Antibody variants against a bacterial DUF1330 domain-containing protein

A lysine in a loop of the target, a bacterial DUF1330 domain-containing protein, lay where both chains of an antibody Fv could reach it, offering a hydrocarbon stem for packing and a charged tip for pairing. All structures and binding effects described here were predicted by computation, and none was measured.

Target sequence: MAKAYLISIYSEIHDTEKLKAYAADALPALQAHGATPLARGSEIVSKEGNKPLRAVVMEFDSMEAAKKAYGSEEYKGALAKLEGGVERQLFLIEGL

Starting Fv: VH: QITLKESGPTLVKPTQTLTLTCTFSGFSLDTKGIKASWIRQPPGKALEWLASINDNDKKRYNPSLKSRLTVTKDTSKNQVVLTMTNMDPVDTATYYCARERTGYFDYWGQGTLVTVSS VL: DIQMTQSPSSLSTSVGDRVTITCRASQDVYQYLAWYQQKPGKAPKLLIYDASTLQSGVASRFSGSGSGTDFTFTISSLQPEDVATYFCQQYYITAPTFGQGTKLEIK

Binder residues carry H: or L: for the heavy or light chain, and target residues have no prefix. Numbering is sequential along each chain rather than by an antibody scheme. The lysine, K51, initially met H:T102, L:Y32 and L:D50. Each step was made from and compared with the parent sequence, the best design up to that point.

Step 1 was L:Y32→W in CDR-L1, where the tyrosine hydrogen-bonded to the backbone of S42 and P52 and rested against K51 and L53. The mutation was expected to reduce affinity. No reliable binding geometry emerged, but the larger indole probably could not reproduce the hydroxyl's bonds.

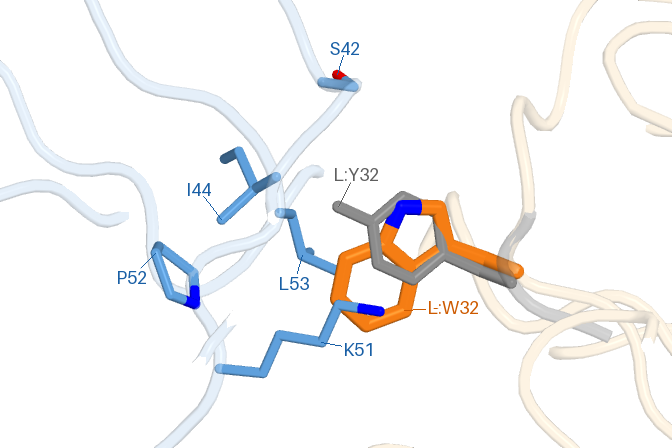
L:Y32→W near S42, K51, P52 and L53, with the old side chain gray, the new one orange and target residues blue. Here and below, any dashes link polar atoms that lie close in one sampled model; the text counts only contacts that most of the models share.

Step 2, L:Y32→I + L:Y92→D, replaced the same tyrosine and another in CDR-L3 that lay against I13 and L53 and hydrogen-bonded to S42. A large reduction in affinity was expected, and the complex could not be modelled with confidence. Losing aromatic cover over L53 was a plausible cause, though neither mutation was tested alone.

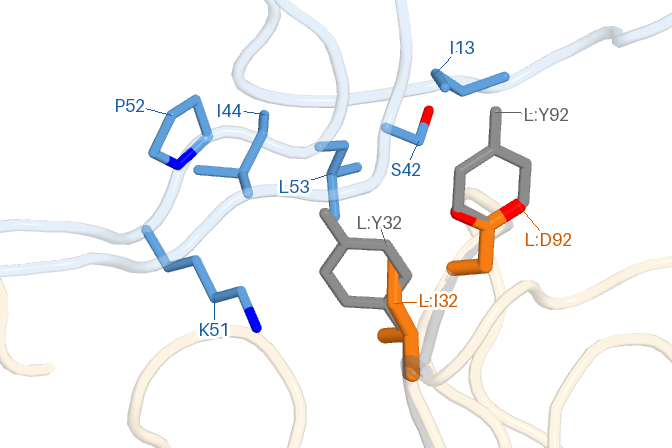
L:Y32→I + L:Y92→D overlaid on the parent pose, near I13, S42, K51 and L53.

Step 3, L:Y32→V, put a small branched side chain in place of the ring beside K51 and L53. This was expected to reduce affinity. Its contacts were uncertain, but valine was presumably too short to fill the space, and it had no hydroxyl to offer.

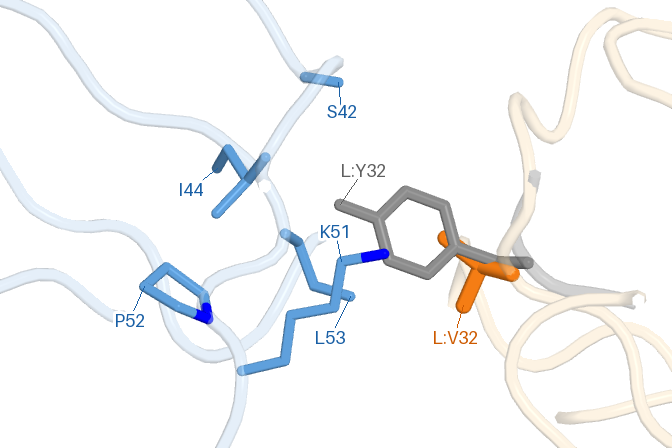
L:Y32→V near S42, K51, P52 and L53.

In step 4, L:D50→Q + L:I93→L changed the CDR-L2 aspartate salt-bridged to K51 and the CDR-L3 isoleucine touching T16. The pair was expected to reduce affinity sharply, and its placement was unresolved. Removing a negative charge beside K51 may have mattered, as may leucine's different branching.

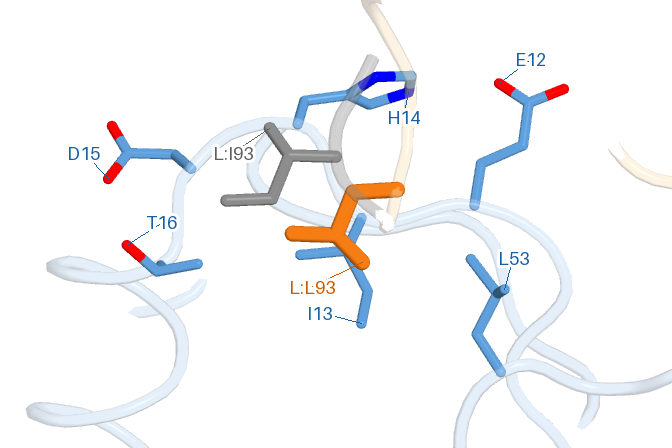
L:I93→L overlaid on the parent pose, near I13, H14 and T16.

Step 5 made H:R60→K in CDR-H2, where arginine only grazed E12. Reduced affinity was expected. The model gave no dependable arrangement, and so faint a contact did not explain the result.

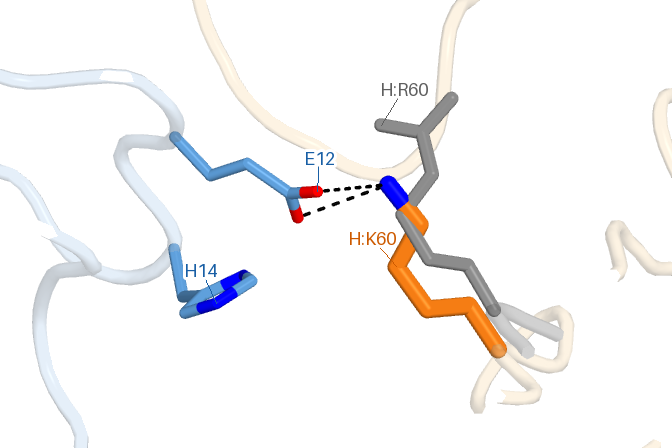
H:R60→K near E12 and H14.

Step 6 combined L:Y32→M + L:I93→Y, altering the ring against K51 and L53 and the side chain against T16. Together they were expected to reduce affinity greatly. With the geometry uncertain, methionine's lack of a hydroxyl and the added bulk near T16 both remained possible causes.

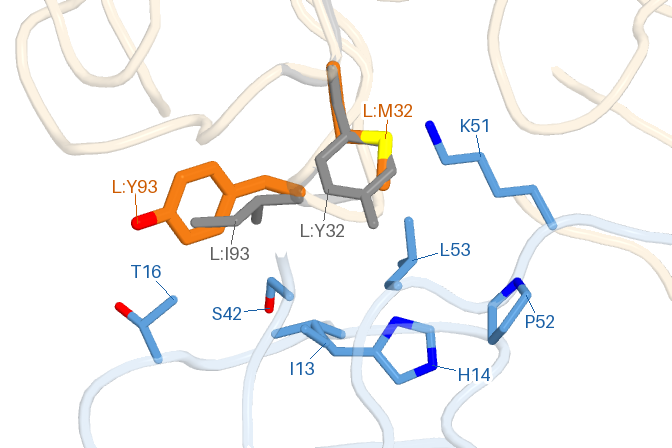
L:Y32→M + L:I93→Y overlaid on the parent pose, near T16, S42, K51 and L53.

Step 7, H:R60→E + L:Y91→L, changed residues that brushed E12 and L53, respectively. The expected reduction in affinity was large, and no trustworthy complex resulted. E12 might have repelled the glutamate, or the lost ring might have supported CDR-L3, but the contacts established neither.

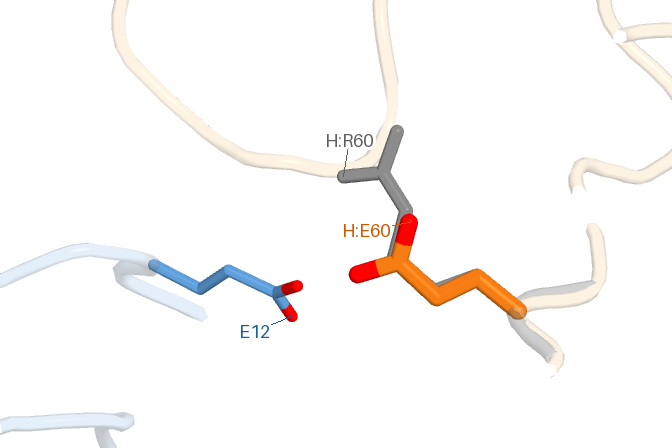
H:R60→E overlaid on the parent pose, near E12.

Step 8 introduced L:Y30→S at a CDR-L1 ring that leaned on S42. It was expected to reduce affinity. Serine could not be placed reliably, but was probably too small to preserve that packing.

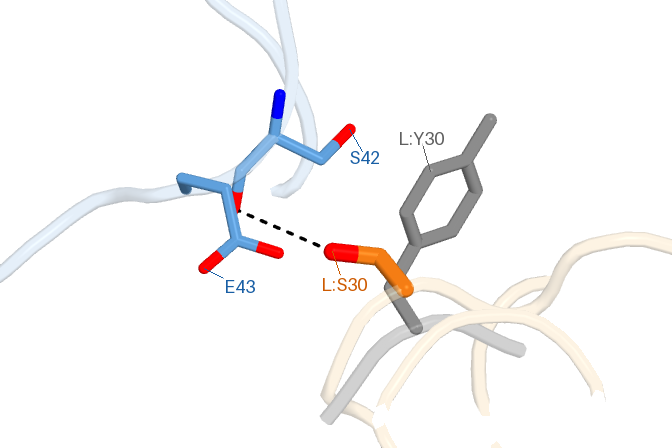
L:Y30→S near S42 and E43.

Step 9 was H:K58→D + L:Q31→L. The CDR-H2 lysine formed salt bridges with E12 and E87, and the CDR-L1 glutamine hydrogen-bonded to the backbone of S42 and I44. Strongly reduced affinity was expected, with no clear binding mode. An acid facing target glutamates seemed unfavorable, although leucine's inability to make side-chain hydrogen bonds could also have contributed.

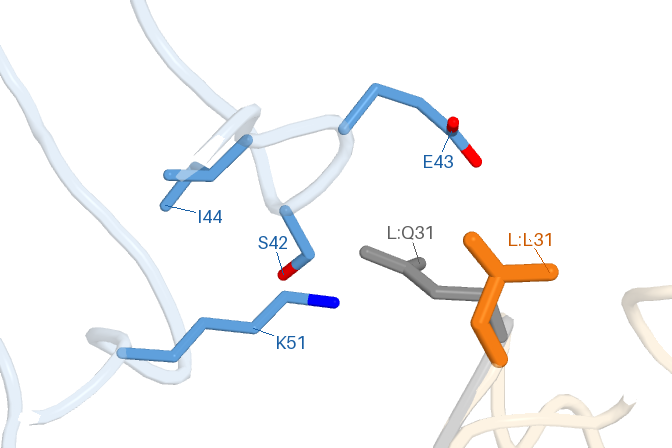
L:Q31→L near S42, I44 and K51.

Step 10 made H:T102→N in CDR-H3, where threonine sat against N50 and K51. The mutation was expected to enhance affinity and entered the parent sequence. Asparagine hydrogen-bonded to the K51 backbone, suggesting that its amide reached a partner the shorter threonine could not.

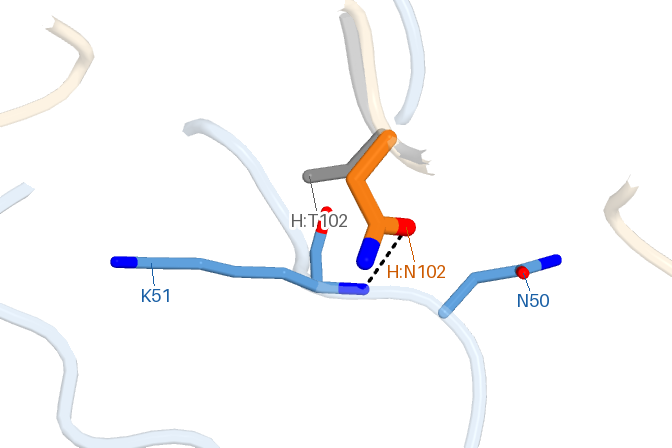
H:T102→N near N50 and K51.

Step 11, L:Y32→P, replaced a tyrosine that now bonded to the backbone of L53 as well as S42 and P52. Affinity was expected to be reduced. Proline only skimmed L53, and neighboring L:Q31 lost its bonds to S42 and I44, although H:K58 gained packing against E87. The tyrosine therefore seemed to help seat its neighbor too.

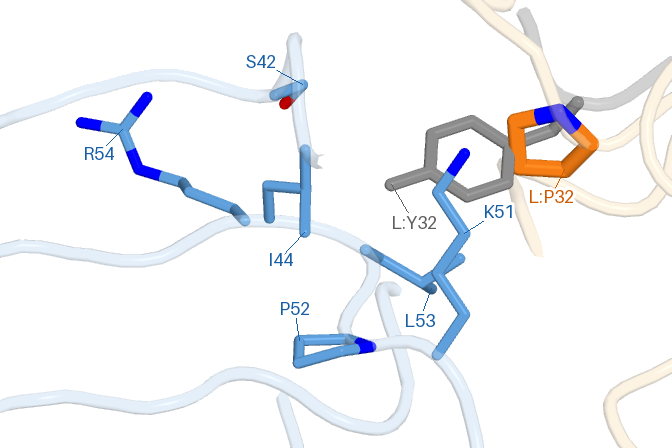
L:Y32→P near S42, I44, P52 and L53.

In step 12, L:Q27→F replaced a CDR-L1 glutamine hydrogen-bonded to T16. Expected affinity was essentially unchanged, and the parent sequence was kept. Phenylalanine found no lasting contact, implying that the bond to T16 contributed little.

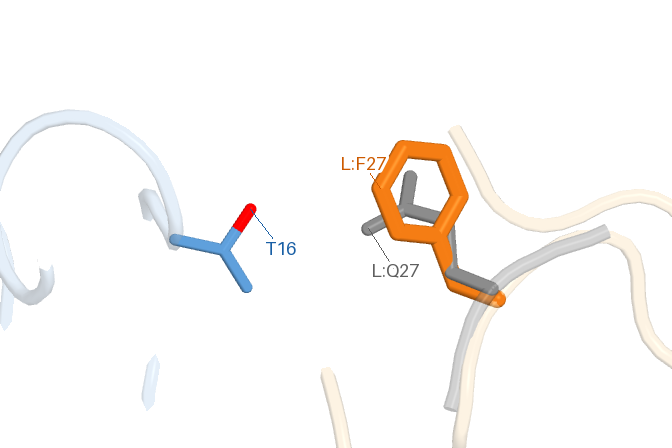
L:Q27→F near T16.

Step 13 was H:R60→L + L:Y32→Q. In this parent sequence, the arginine formed salt bridges with E12 and E87 and a hydrogen bond with H14, while the tyrosine held S42 and the stretch from K51 to L53. The pair was expected to reduce affinity. Leucine scarcely reached E12 and H14, and glutamine kept only the L53 packing. L:Q31 traded its backbone bonds for a bond to E43, and L:Y92 lost its bond to S42. Either mutation could have been responsible.

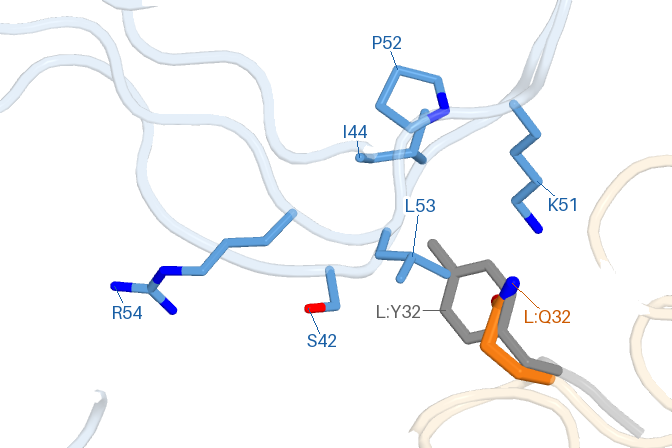
L:Y32→Q near S42, K51, P52 and L53.

Step 14 combined L:Q31→D + L:P96→R. The glutamine bonded to the backbone of S42 and I44 and lay against K51, whereas the CDR-L3 proline had no persistent contact. Enhanced affinity was expected, and both mutations were carried forward. Aspartate formed a salt bridge with K51, while the new arginine found no stable partner. H:R60 lost its hydrogen bond to H14, and L:I93 its packing against T16. Charge pairing at K51 was a plausible explanation, but the mutations were not separated.

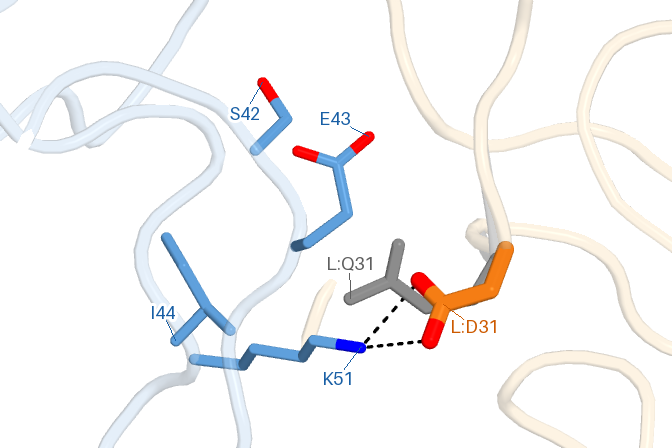
L:Q31→D near S42, I44 and K51.

Step 15, H:R60→G, removed a side chain that rested on E12 and H14 and was salt-bridged to E12 and E87. It was expected to leave affinity about the same and was not retained. Glycine made no regular contact, but H:K58 gained packing against E87 and L:T94 a hydrogen bond to E12. These may have compensated, or the arginine's salt bridges may have offered little net benefit.

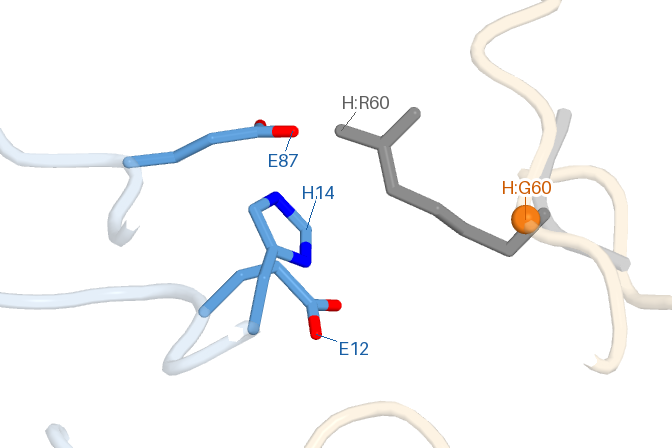
H:R60→G near E12, H14 and E87.

Step 16, H:R60→Y, exchanged the same arginine, beside E12, H14 and E87, for an aromatic residue. This was expected to enhance affinity and was kept. Tyrosine lay against those residues and hydrogen-bonded to E87, while E12 gained a hydrogen bond from L:T94 and a salt bridge from L:R96. Because the L:T94 bond also appeared with glycine, the ring's fit and the newly engaged L:R96 were the likelier reasons.

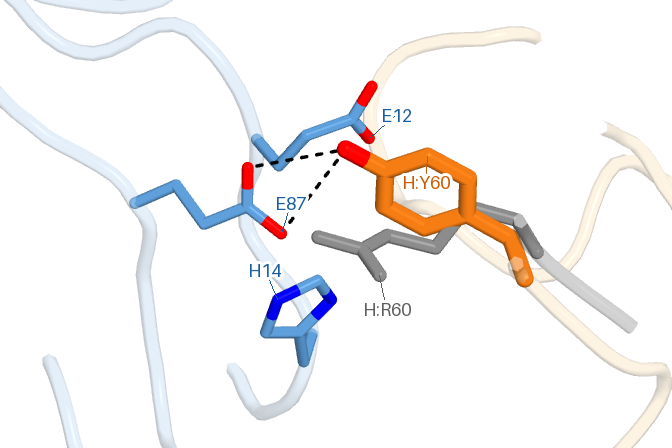
H:R60→Y near E12, H14 and E87.

The best design carried H:R60→Y + H:T102→N + L:Q31→D + L:P96→R. These mutations together were expected to enhance affinity greatly over the start, and the interface was modelled with confidence.

Final Fv: VH: QITLKESGPTLVKPTQTLTLTCTFSGFSLDTKGIKASWIRQPPGKALEWLASINDNDKKYYNPSLKSRLTVTKDTSKNQVVLTMTNMDPVDTATYYCARERNGYFDYWGQGTLVTVSS VL: DIQMTQSPSSLSTSVGDRVTITCRASQDVYDYLAWYQQKPGKAPKLLIYDASTLQSGVASRFSGSGSGTDFTFTISSLQPEDVATYFCQQYYITARTFGQGTKLEIK

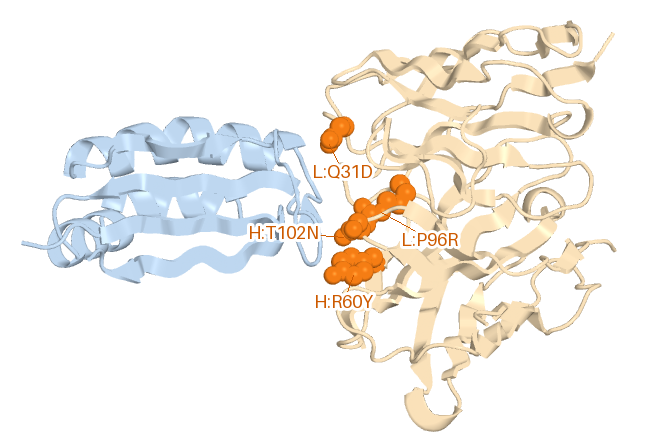
The whole final complex, with the target pale blue, the binder pale orange and side chains that differ from the start as orange spheres.

The predictions favored a binder that met K51 with acidic side chains at L:31 and L:50 and reached its backbone with an amide at H:102. Beside these, they favored tyrosines: L:Y30 against S42 and E43, L:Y92 across I13 and L53 with a bond to S42, and L:Y32 over K51 and L53 with a bond to the P52 backbone. The acidic patch was matched by positive charges, with H:K35 and L:R96 at E12 and H:K58 at E87, while H:60 did best as a tyrosine that could both pack and hydrogen-bond. The small, polar L:T94 bonded to E12, H14 and the I13 backbone, although neither it nor H:K35 was varied.

The changes to avoid were replacing L:Y32, which lowered predicted affinity in every variant tried, and shrinking L:Y30 to serine. Neutralizing L:D50, reversing the charge of H:K58 and making L:Y92 acidic also looked unfavorable, but only on the evidence of paired mutations. The contact between L:Q27 and T16 appeared dispensable.